The target is phosphoserine phosphatase 1 from Rhodobacterales. Its binding site is a largely nonpolar patch on neighbouring helices, bordered by the N-terminal segment and a loop near the C-terminus.

Target sequence: MNPIPDVYLLRHGETVWNKAGRIQGQMNSDLTDLGREQAKAQAGILKRLDIGLDDIGLYCSPLTRTRETAALALEGRDCTIDDRLIEIGCGEWEGLTPAERVARDPDIVSRCKTDLDLYFKAPGNEGLTALQARTAAFLADLTGPAVIVSHKVTLIVMRGLLTGLPDDKLSELTSRQGTVIHISGGQERHYE

Starting design, a 63-residue minibinder: MTREERLEALEAALIYLKVRLAAMEQRAAANGGRSSEAARRAYRRVWERYERTLEEYEAVKRQ

Backbone model:
């Protein structure tokens, strides 16, 4: 198999639902003012990295929060919208606060030991296997270095795949808004 | 699950395993070919899963 190209990973900026503690999944809420500032900070980071944005593949998830982030972070450059970059489907927990999840499914919530468990134990969630499949298919189609604007869980799975991390270590990965993660040769570098 | 759906699922699994193997190989190459024993065991486990998945894919394809 051909080497996997360098990737630059951008999580969308803070949204109203991030701030309220609501699981979003494939539902959308607006960027906050801080979320827009985070996207502009990503633009500054990409400039400092000087990676030739006019000559690199630019990809974005179809959801509004990622498209709004990409518009700011990529300074209005066109992106290829790719459905495989959408956030994990969270099923019945989409839109719910922590208290609402406990009220609805107390036994399932009691088995959530990590933040990531919320996404992979939510009733009707997409599942790790499906998410791994679509992120791998996206990466396999890359023909050169790429900038990728996507979501927390999708990027965690992609990072695990690109760095060779076992599935049971994915919960150790941190996900920050307003940063850029560069992955090259299976190694992550984080830029703020 | 239909034969076609099963082939699609197996093909998706094969793509995932190929990408995972490629990522692990790139990491090893970046370390000058030096890999811990744990990393080598992890690579063998993924490679064995790839082989089993390929065998299953070929068996279903022959049906």
């Amino acid at each position: 198999m051909n080497p996997i190209p360098d990737v630059y990973l951008l999580r969308h900026g803070e949204t109203v639902w991030n701030k309220a503690g609501r699981i979003q999944g494939q539902m959308n809420s607006d960027l906050t003012d801080l979320g827009r500032e985070q996207a502009k900070a990503q633009a500054g980071i990409l400039k400092r990295l000087d990676i030739g944005l006019d000559d690199i593949g630019l990809y974005c998830s179809p959801l509004t929060r990622t498209r709004e982030t990409a518009a700011l972070a990529l300074e209005g450059r066109d992106c290829t919208i790719d459905d495989r970059l959408i956030e994990i489907g969270c099923g019945e927990w989409e839109g719910l606060t922590p208290a609402e999840r406990v009220a609805r499914d107390p036994d399932i919530v009691s088995r959530c030991k990590t933040d990531l468990d919320l996404y992979f134990k939510a009733p009707g969630n997409e599942g790790l296997t499906a998410l791994q499949a679509r992120t791998a298919a996206f990466l396999a189609d890359l023909t050169g270095p790429a900038v990728i604007v996507s979501h927390k869980v999708t990027l965690i799975v992609m990072r695990g795949l690109l760095t060779g991390l076992p599935d049971d270590k994915l919960s150790e990965l941190t996900s920050r808004q307003g940063t850029v993660i560069h992955i090259s040769g299976g190694q992550e570098r984080h830029y703020e | 699950m239909t034969r076609e759906e099963r082939l699609e699922a197996l093909e998706a699994a094969l793509i995932y395993l190929k990408v995972r193997l490629a990522a692990m190989e790139q990491r090893a190459a970046a370390n000058g070919g030096r890999s811990s024993e744990a990393a080598r065991r992890a690579y063998r486990r993924v490679w064995e899963r790839y082989e089993r998945t390929l065998e299953e894919y070929e068996a279903v394809k022959r049906q």

All structures and binding effects here are model predictions, and experiments might show otherwise. The binder meets the target with its first helix. Each step mutates the reference, meaning the best design so far, and mutations carry forward only if the step improves on it.

In step 1, the predicted change in binding for Tyr16His is a decrease. The binder's tyrosine hydrogen-bonds to target Gln132 and lies against Gln132, Ala136 and Leu161. Histidine loses the hydrogen bond and the Leu161 contact, and binder Val19 also parts from that leucine. The smaller, more polar ring probably covers this surface less well.

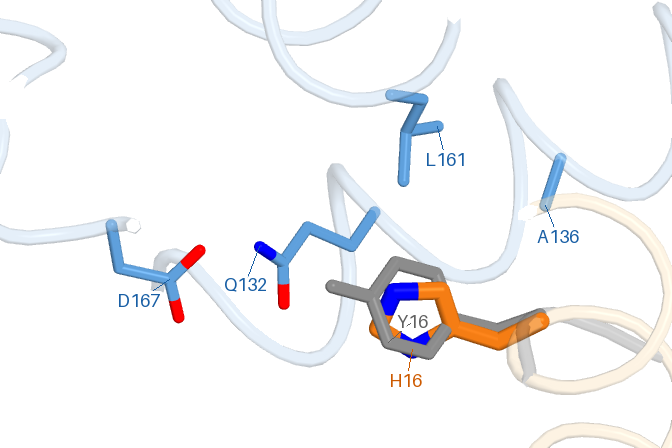
Tyr16His beside target Gln132, Ala136 and Leu161, with the old side chain gray, the new one orange and target residues blue. The close-ups each come from a single predicted structure, whose polar contacts are dashed; a bond that most other predictions lack is treated as absent in the text.

In step 2, with the reference as the baseline, Val19Leu + Met24Ile + Ala30Glu sharply lowers predicted affinity. Binder Val19 sits among target Met1, Ala136, Leu139, Ala140 and Leu161, whereas binder Met24 has no steady contact and Ala30 only grazes target Gly185. The variant cannot be placed reliably on the target. Leucine may fit poorly in the valine's space, but its effect is not isolated.

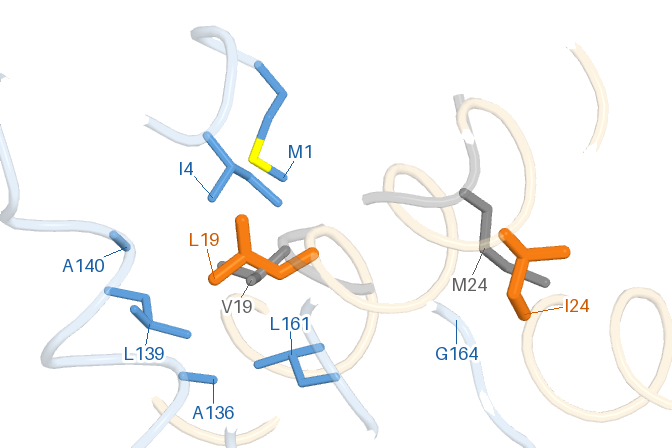
Val19Leu and Met24Ile with target Met1, Ala136, Leu139, Ala140, Leu161 and Gly164.

In step 3, predicted binding after Arg27Tyr is far worse than that of the reference. The binder's arginine hydrogen-bonds to the backbone of target Gly186, and with tyrosine no dependable bound arrangement emerges. A rigid ring seems a poor substitute for a long, flexible donor reaching toward a loop.

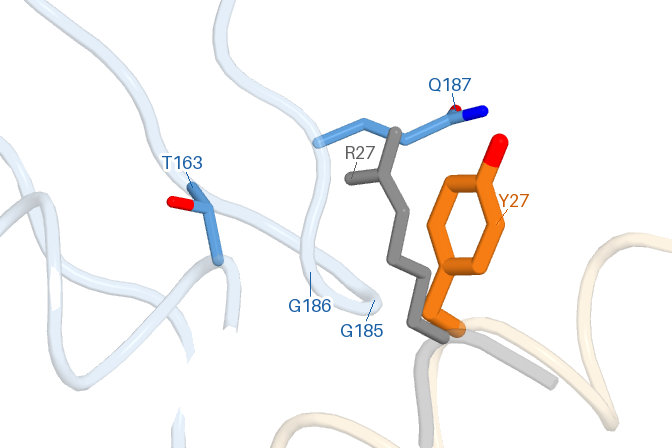
Arg27Tyr with target Thr163, Gly185, Gly186 and Gln187.

In step 4, the computed effect of Tyr16Phe + Arg27Lys + Asn31Tyr is a decrease in binding. Phenylalanine keeps the ring's packing but lacks the hydroxyl that bonds to target Gln132. Lysine bonds to the target backbone at Thr163 instead of Gly186, and the new tyrosine just brushes target Gln187. Binder Arg20 gains a hydrogen bond to the backbone of target Leu165, apparently too little to offset the losses.

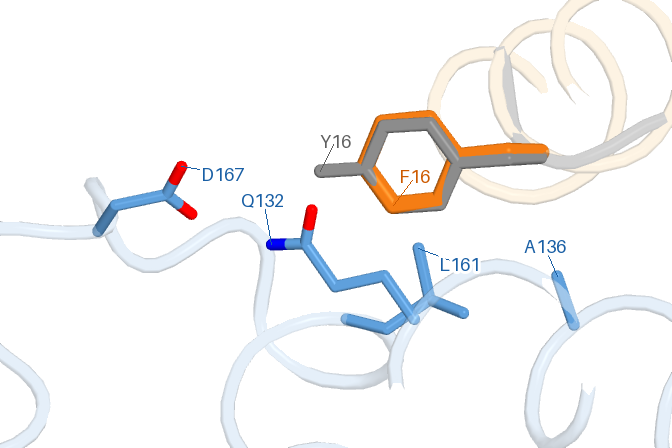
Tyr16Phe with target Gln132, Ala136, Leu161 and Asp167.

In step 5, relative to the reference, Arg20Ile greatly lowers expected affinity. The binder's arginine rests on target Leu161 and forms a salt bridge with target Asp167. The variant has no reliable position on the target, plausibly because a short, branched side chain supplies neither the reach nor the positive charge.

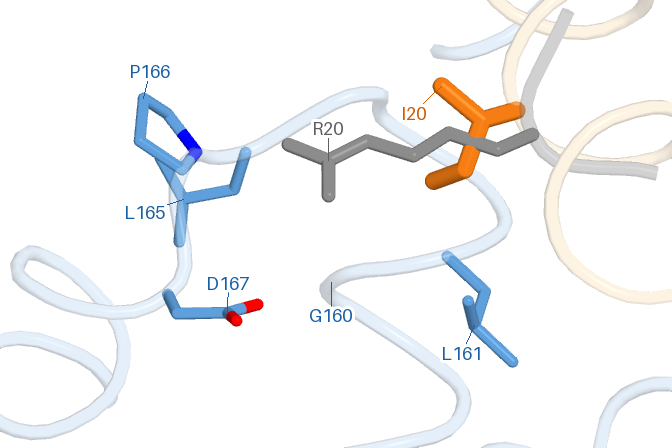
Arg20Ile with target Leu161, Leu165, Pro166 and Asp167.

In step 6, modelled binding after Val19Pro is much poorer than that of the reference. The valine's nonpolar contacts span the middle of the site, and no convincing complex forms with proline. Proline lacks the backbone NH needed for helical hydrogen bonding, so it may distort the binding helix as well as alter the packing.

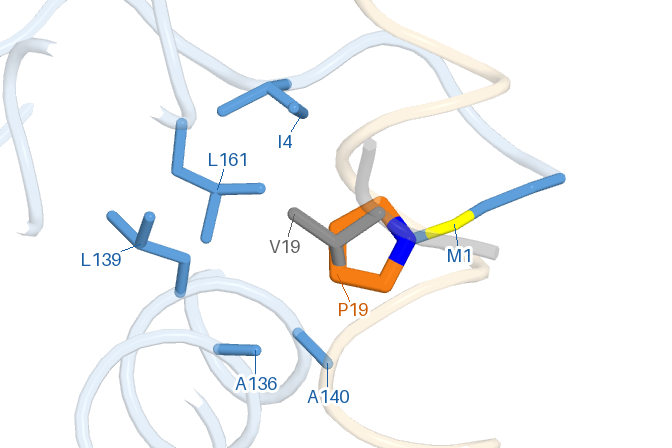
Val19Pro laid onto the reference's pose, with target Met1, Ala136, Leu139, Ala140 and Leu161.

In step 7, the predicted change for Ala22Ile + Gln26Met + Ala30Ser is a large decrease in binding. Binder Ala22 touches target Met1 and Ile4, while binder Gln26 lies on target Pro3 and Ile4 and hydrogen-bonds to the latter's backbone. The variant's placement is uncertain. Methionine cannot reproduce that bond and isoleucine may crowd the target's N-terminus, though the serine cannot be ruled out as a cause.

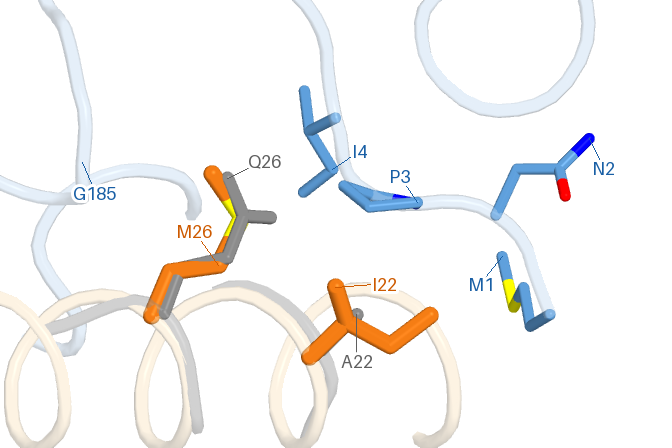
Gln26Met and Ala22Ile with target Met1, Asn2, Pro3 and Ile4.

In step 8, Arg20Lys + Asn31Arg + Arg41Glu keeps predicted affinity at about the reference's level, so it is not carried forward. Lysine retains the contact with target Leu161 without the salt bridge to Asp167. Binder positions 31 and 41 have no steady target contact before or after. Set beside Arg20Ile, this suggests that a long, positive side chain matters more than the salt bridge itself.

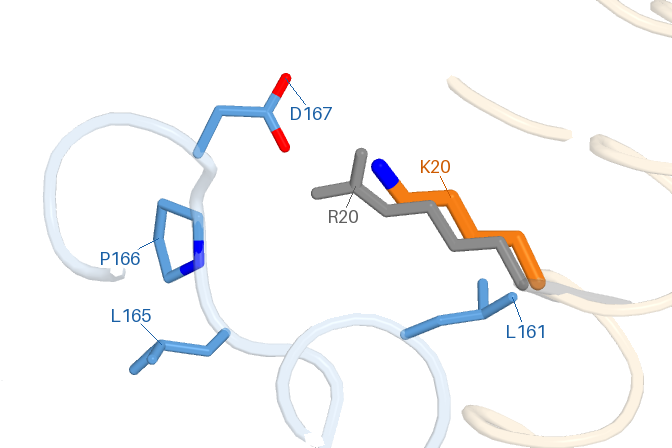
Arg20Lys with target Leu161, Leu165, Pro166 and Asp167.

In step 9, predicted binding after Ala22Thr is better than that of the reference, and this variant becomes the new reference. Alanine touches target Met1 and Ile4; threonine keeps Ile4, while binder Lys18 now lies against target Met1. A slightly larger side chain may seat the target's N-terminal segment better, although the contacts change too little to explain the gain fully.

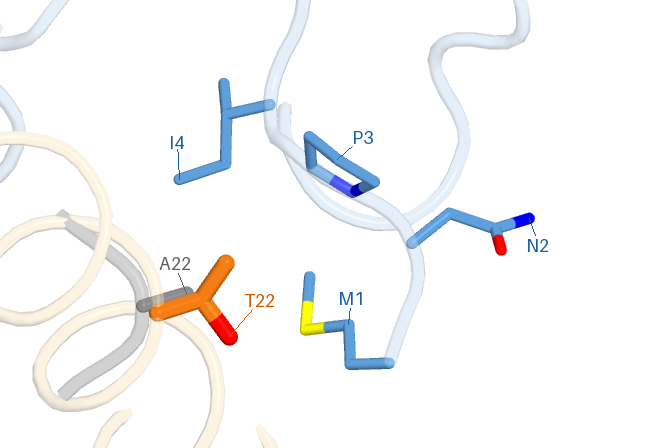
Ala22Thr with target Met1, Asn2, Pro3 and Ile4.

In step 10, the modelled effect of Lys18Arg + Val19Gly + Arg27Asn is a steep drop in binding. In the reference, binder Lys18 touches target Met1, and binder Arg27 bonds to the target backbone at Thr163 and Gly186. The variant yields no trustworthy complex. Glycine removes the valine's central packing and tends to weaken helices, while asparagine is probably too short for the arginine's bonds; either could contribute.

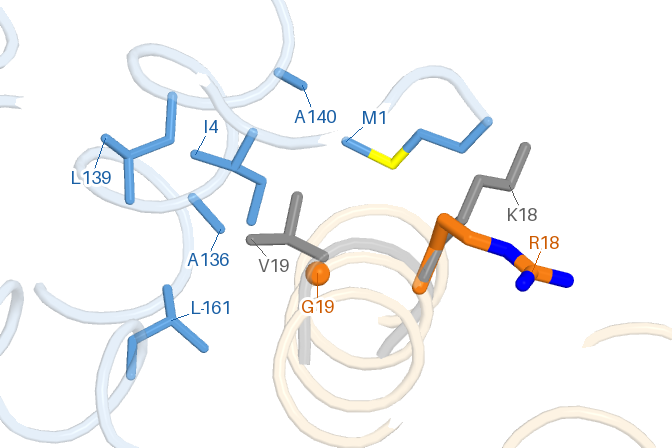
Val19Gly and Lys18Arg laid onto the reference's pose, with target Met1, Ile4, Ala136 and Leu161.

In step 11, against the reference, Val19Ile + Gln26Arg + Arg27Lys strongly lowers computed affinity. Isoleucine gains target Ile4 but loses Leu139 and Ala140. The new arginine leans on target Gly185, giving up the glutamine's packing and hydrogen bond at the N-terminal segment, and lysine makes neither backbone bond of binder Arg27. Binder Ile15 gains target Ala136, but binder Arg20 and Thr22 lose target Leu161 and Ile4 respectively. The damage appears spread along the helix.

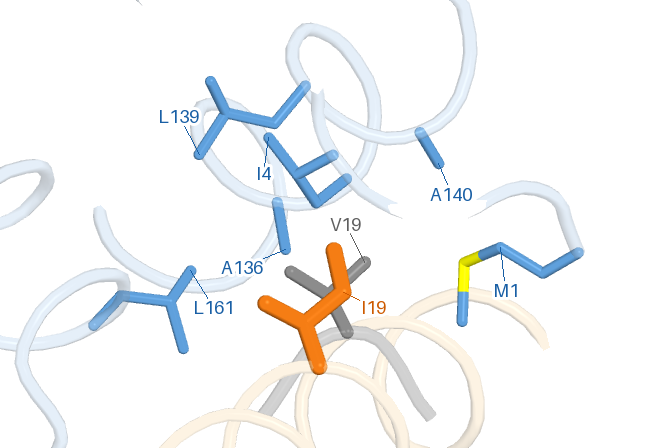
Val19Ile with target Met1, Ile4, Ala136, Leu139, Ala140 and Leu161.

In step 12, expected binding after Lys18Ile + Ala23Val + Arg27Ala is worse than that of the reference. Binder positions 18 and 23 keep their respective target partners, Met1 and Leu162. Alanine, however, cannot make the arginine's hydrogen bonds and only skims target Gly185. Binder Val19 also loses target Leu139, and binder Thr22 loses target Ile4. The missing bonds are a likely cause, though the bulkier valine may also shift the helix.

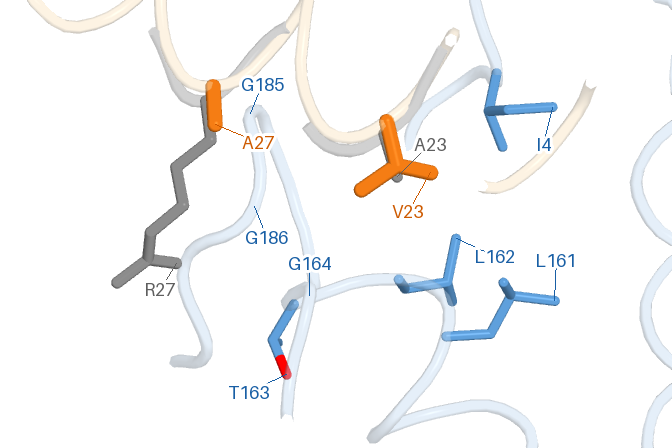
Ala23Val and Arg27Ala with target Leu162, Thr163, Gly185 and Gly186.

In step 13, the predicted change in binding for Ala30Asp is a decrease. Aspartate makes fuller contact with target Gly185 than alanine does, but binder Arg27 loses its bond to the backbone of target Thr163. The carboxylate, about one helical turn from that arginine, may draw it away from the target.

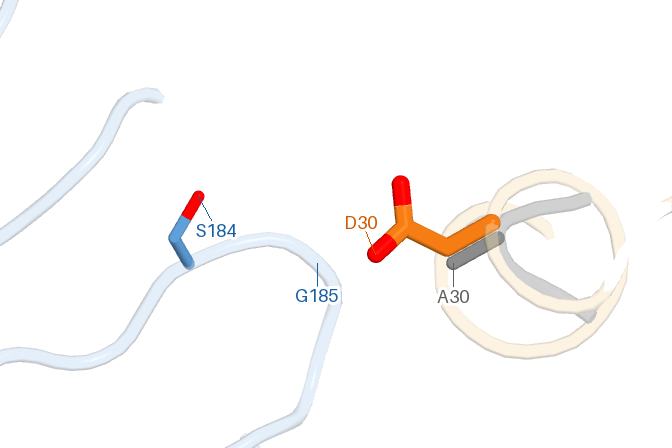
Ala30Asp with target Ser184 and Gly185.

In step 14, with the reference as the baseline, Tyr16Ile + Lys18Ala + Arg49Glu raises predicted affinity, and all three mutations join Ala22Thr in the new reference. The outgoing tyrosine touches target Gln132, Ala136 and Leu161 but by now lacks its hydrogen bond, which may make it easier to replace. Isoleucine sits on target Gln132 and Ala133, alanine scarcely reaches target Met1, and position 49, on the binder's second helix, has no steady contact either way.

Elsewhere, binder Ile15 gains target Ala136, binder Thr22 gains target Pro3, and binder Arg20 recovers the salt bridge to target Asp167 that the previous reference lacks. Binder Val19 loses target Leu139, Ala140 and Leu161. The helix seems to settle differently on the site, and no single mutation can take the credit.

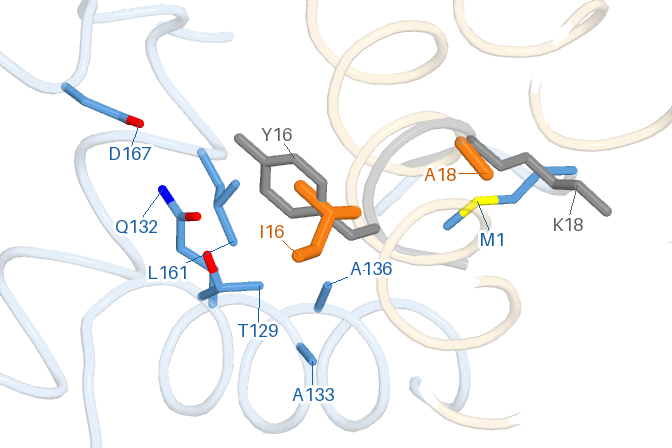
Tyr16Ile and Lys18Ala with target Met1, Gln132, Ala133, Ala136 and Leu161.

In step 15, computed binding after Arg20Leu + Gln26Arg + Ala30Gln is far worse than that of the reference. No credible bound arrangement remains. Leucine cannot pair with target Asp167 as binder Arg20 does, and arginine may fail to replace binder Gln26 against target Pro3 and Ile4. Both readings agree with earlier steps, but neither is separated from the mutation at position 30.

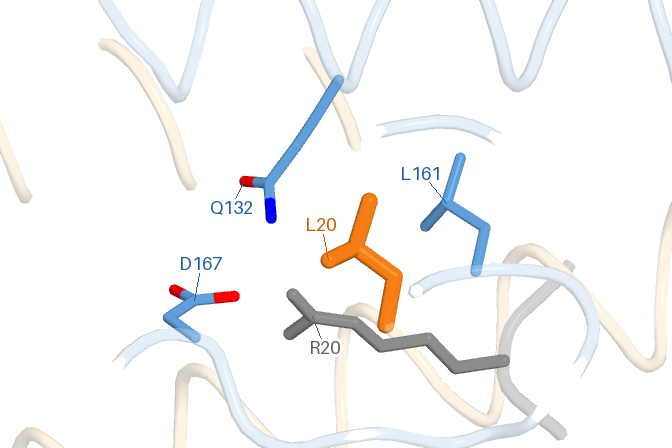
Arg20Leu with target Gln132, Leu161 and Asp167.

The best design overall is that of step 14, carrying Tyr16Ile + Lys18Ala + Ala22Thr + Arg49Glu. It is predicted to bind far better than the starting design, and its interface is modelled with confidence.

Final sequence: MTREERLEALEAALIILAVRLTAMEQRAAANGGRSSEAARRAYRRVWEEYERTLEEYEAVKRQ

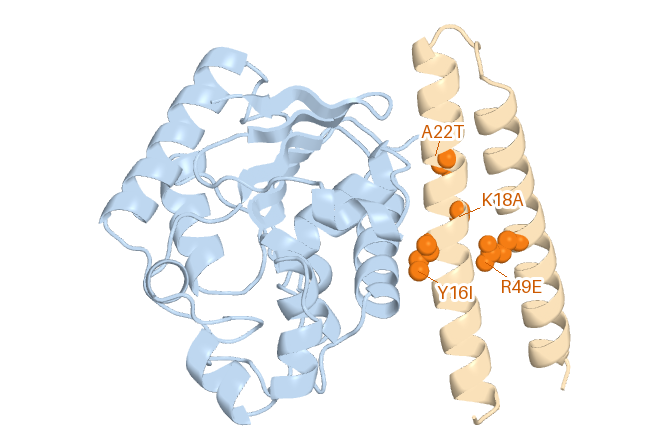
The whole final complex, with the target pale blue, the binder pale orange and side chains that differ from the start as orange spheres.

For this target, the predictions favor a helix with compact nonpolar side chains facing the target's helices: binder Ile15 on target Ala136, Ala137 and Ala140, binder Ile16 on target Gln132 and Ala133, binder Val19 between target Met1 and Ala136, and binder Ala23 on target Leu162. The target's N-terminal segment is best served by threonine at binder position 22, the one mutation that helps when tried alone, and by glutamine at 26, which bonds to its backbone. Binder position 20 suits a long, positive side chain near target Leu161 and Asp167, and position 27 an arginine that reaches the target backbone at Thr163.

The predictions disfavor proline at binder position 19, histidine at 16, isoleucine at 20, tyrosine at 27 and aspartate at 30. Every other replacement of binder Val19, Arg27 or Gln26, and leucine at 20, also accompanies weaker predicted binding, so these are best avoided too, although they appear only in combination with other mutations.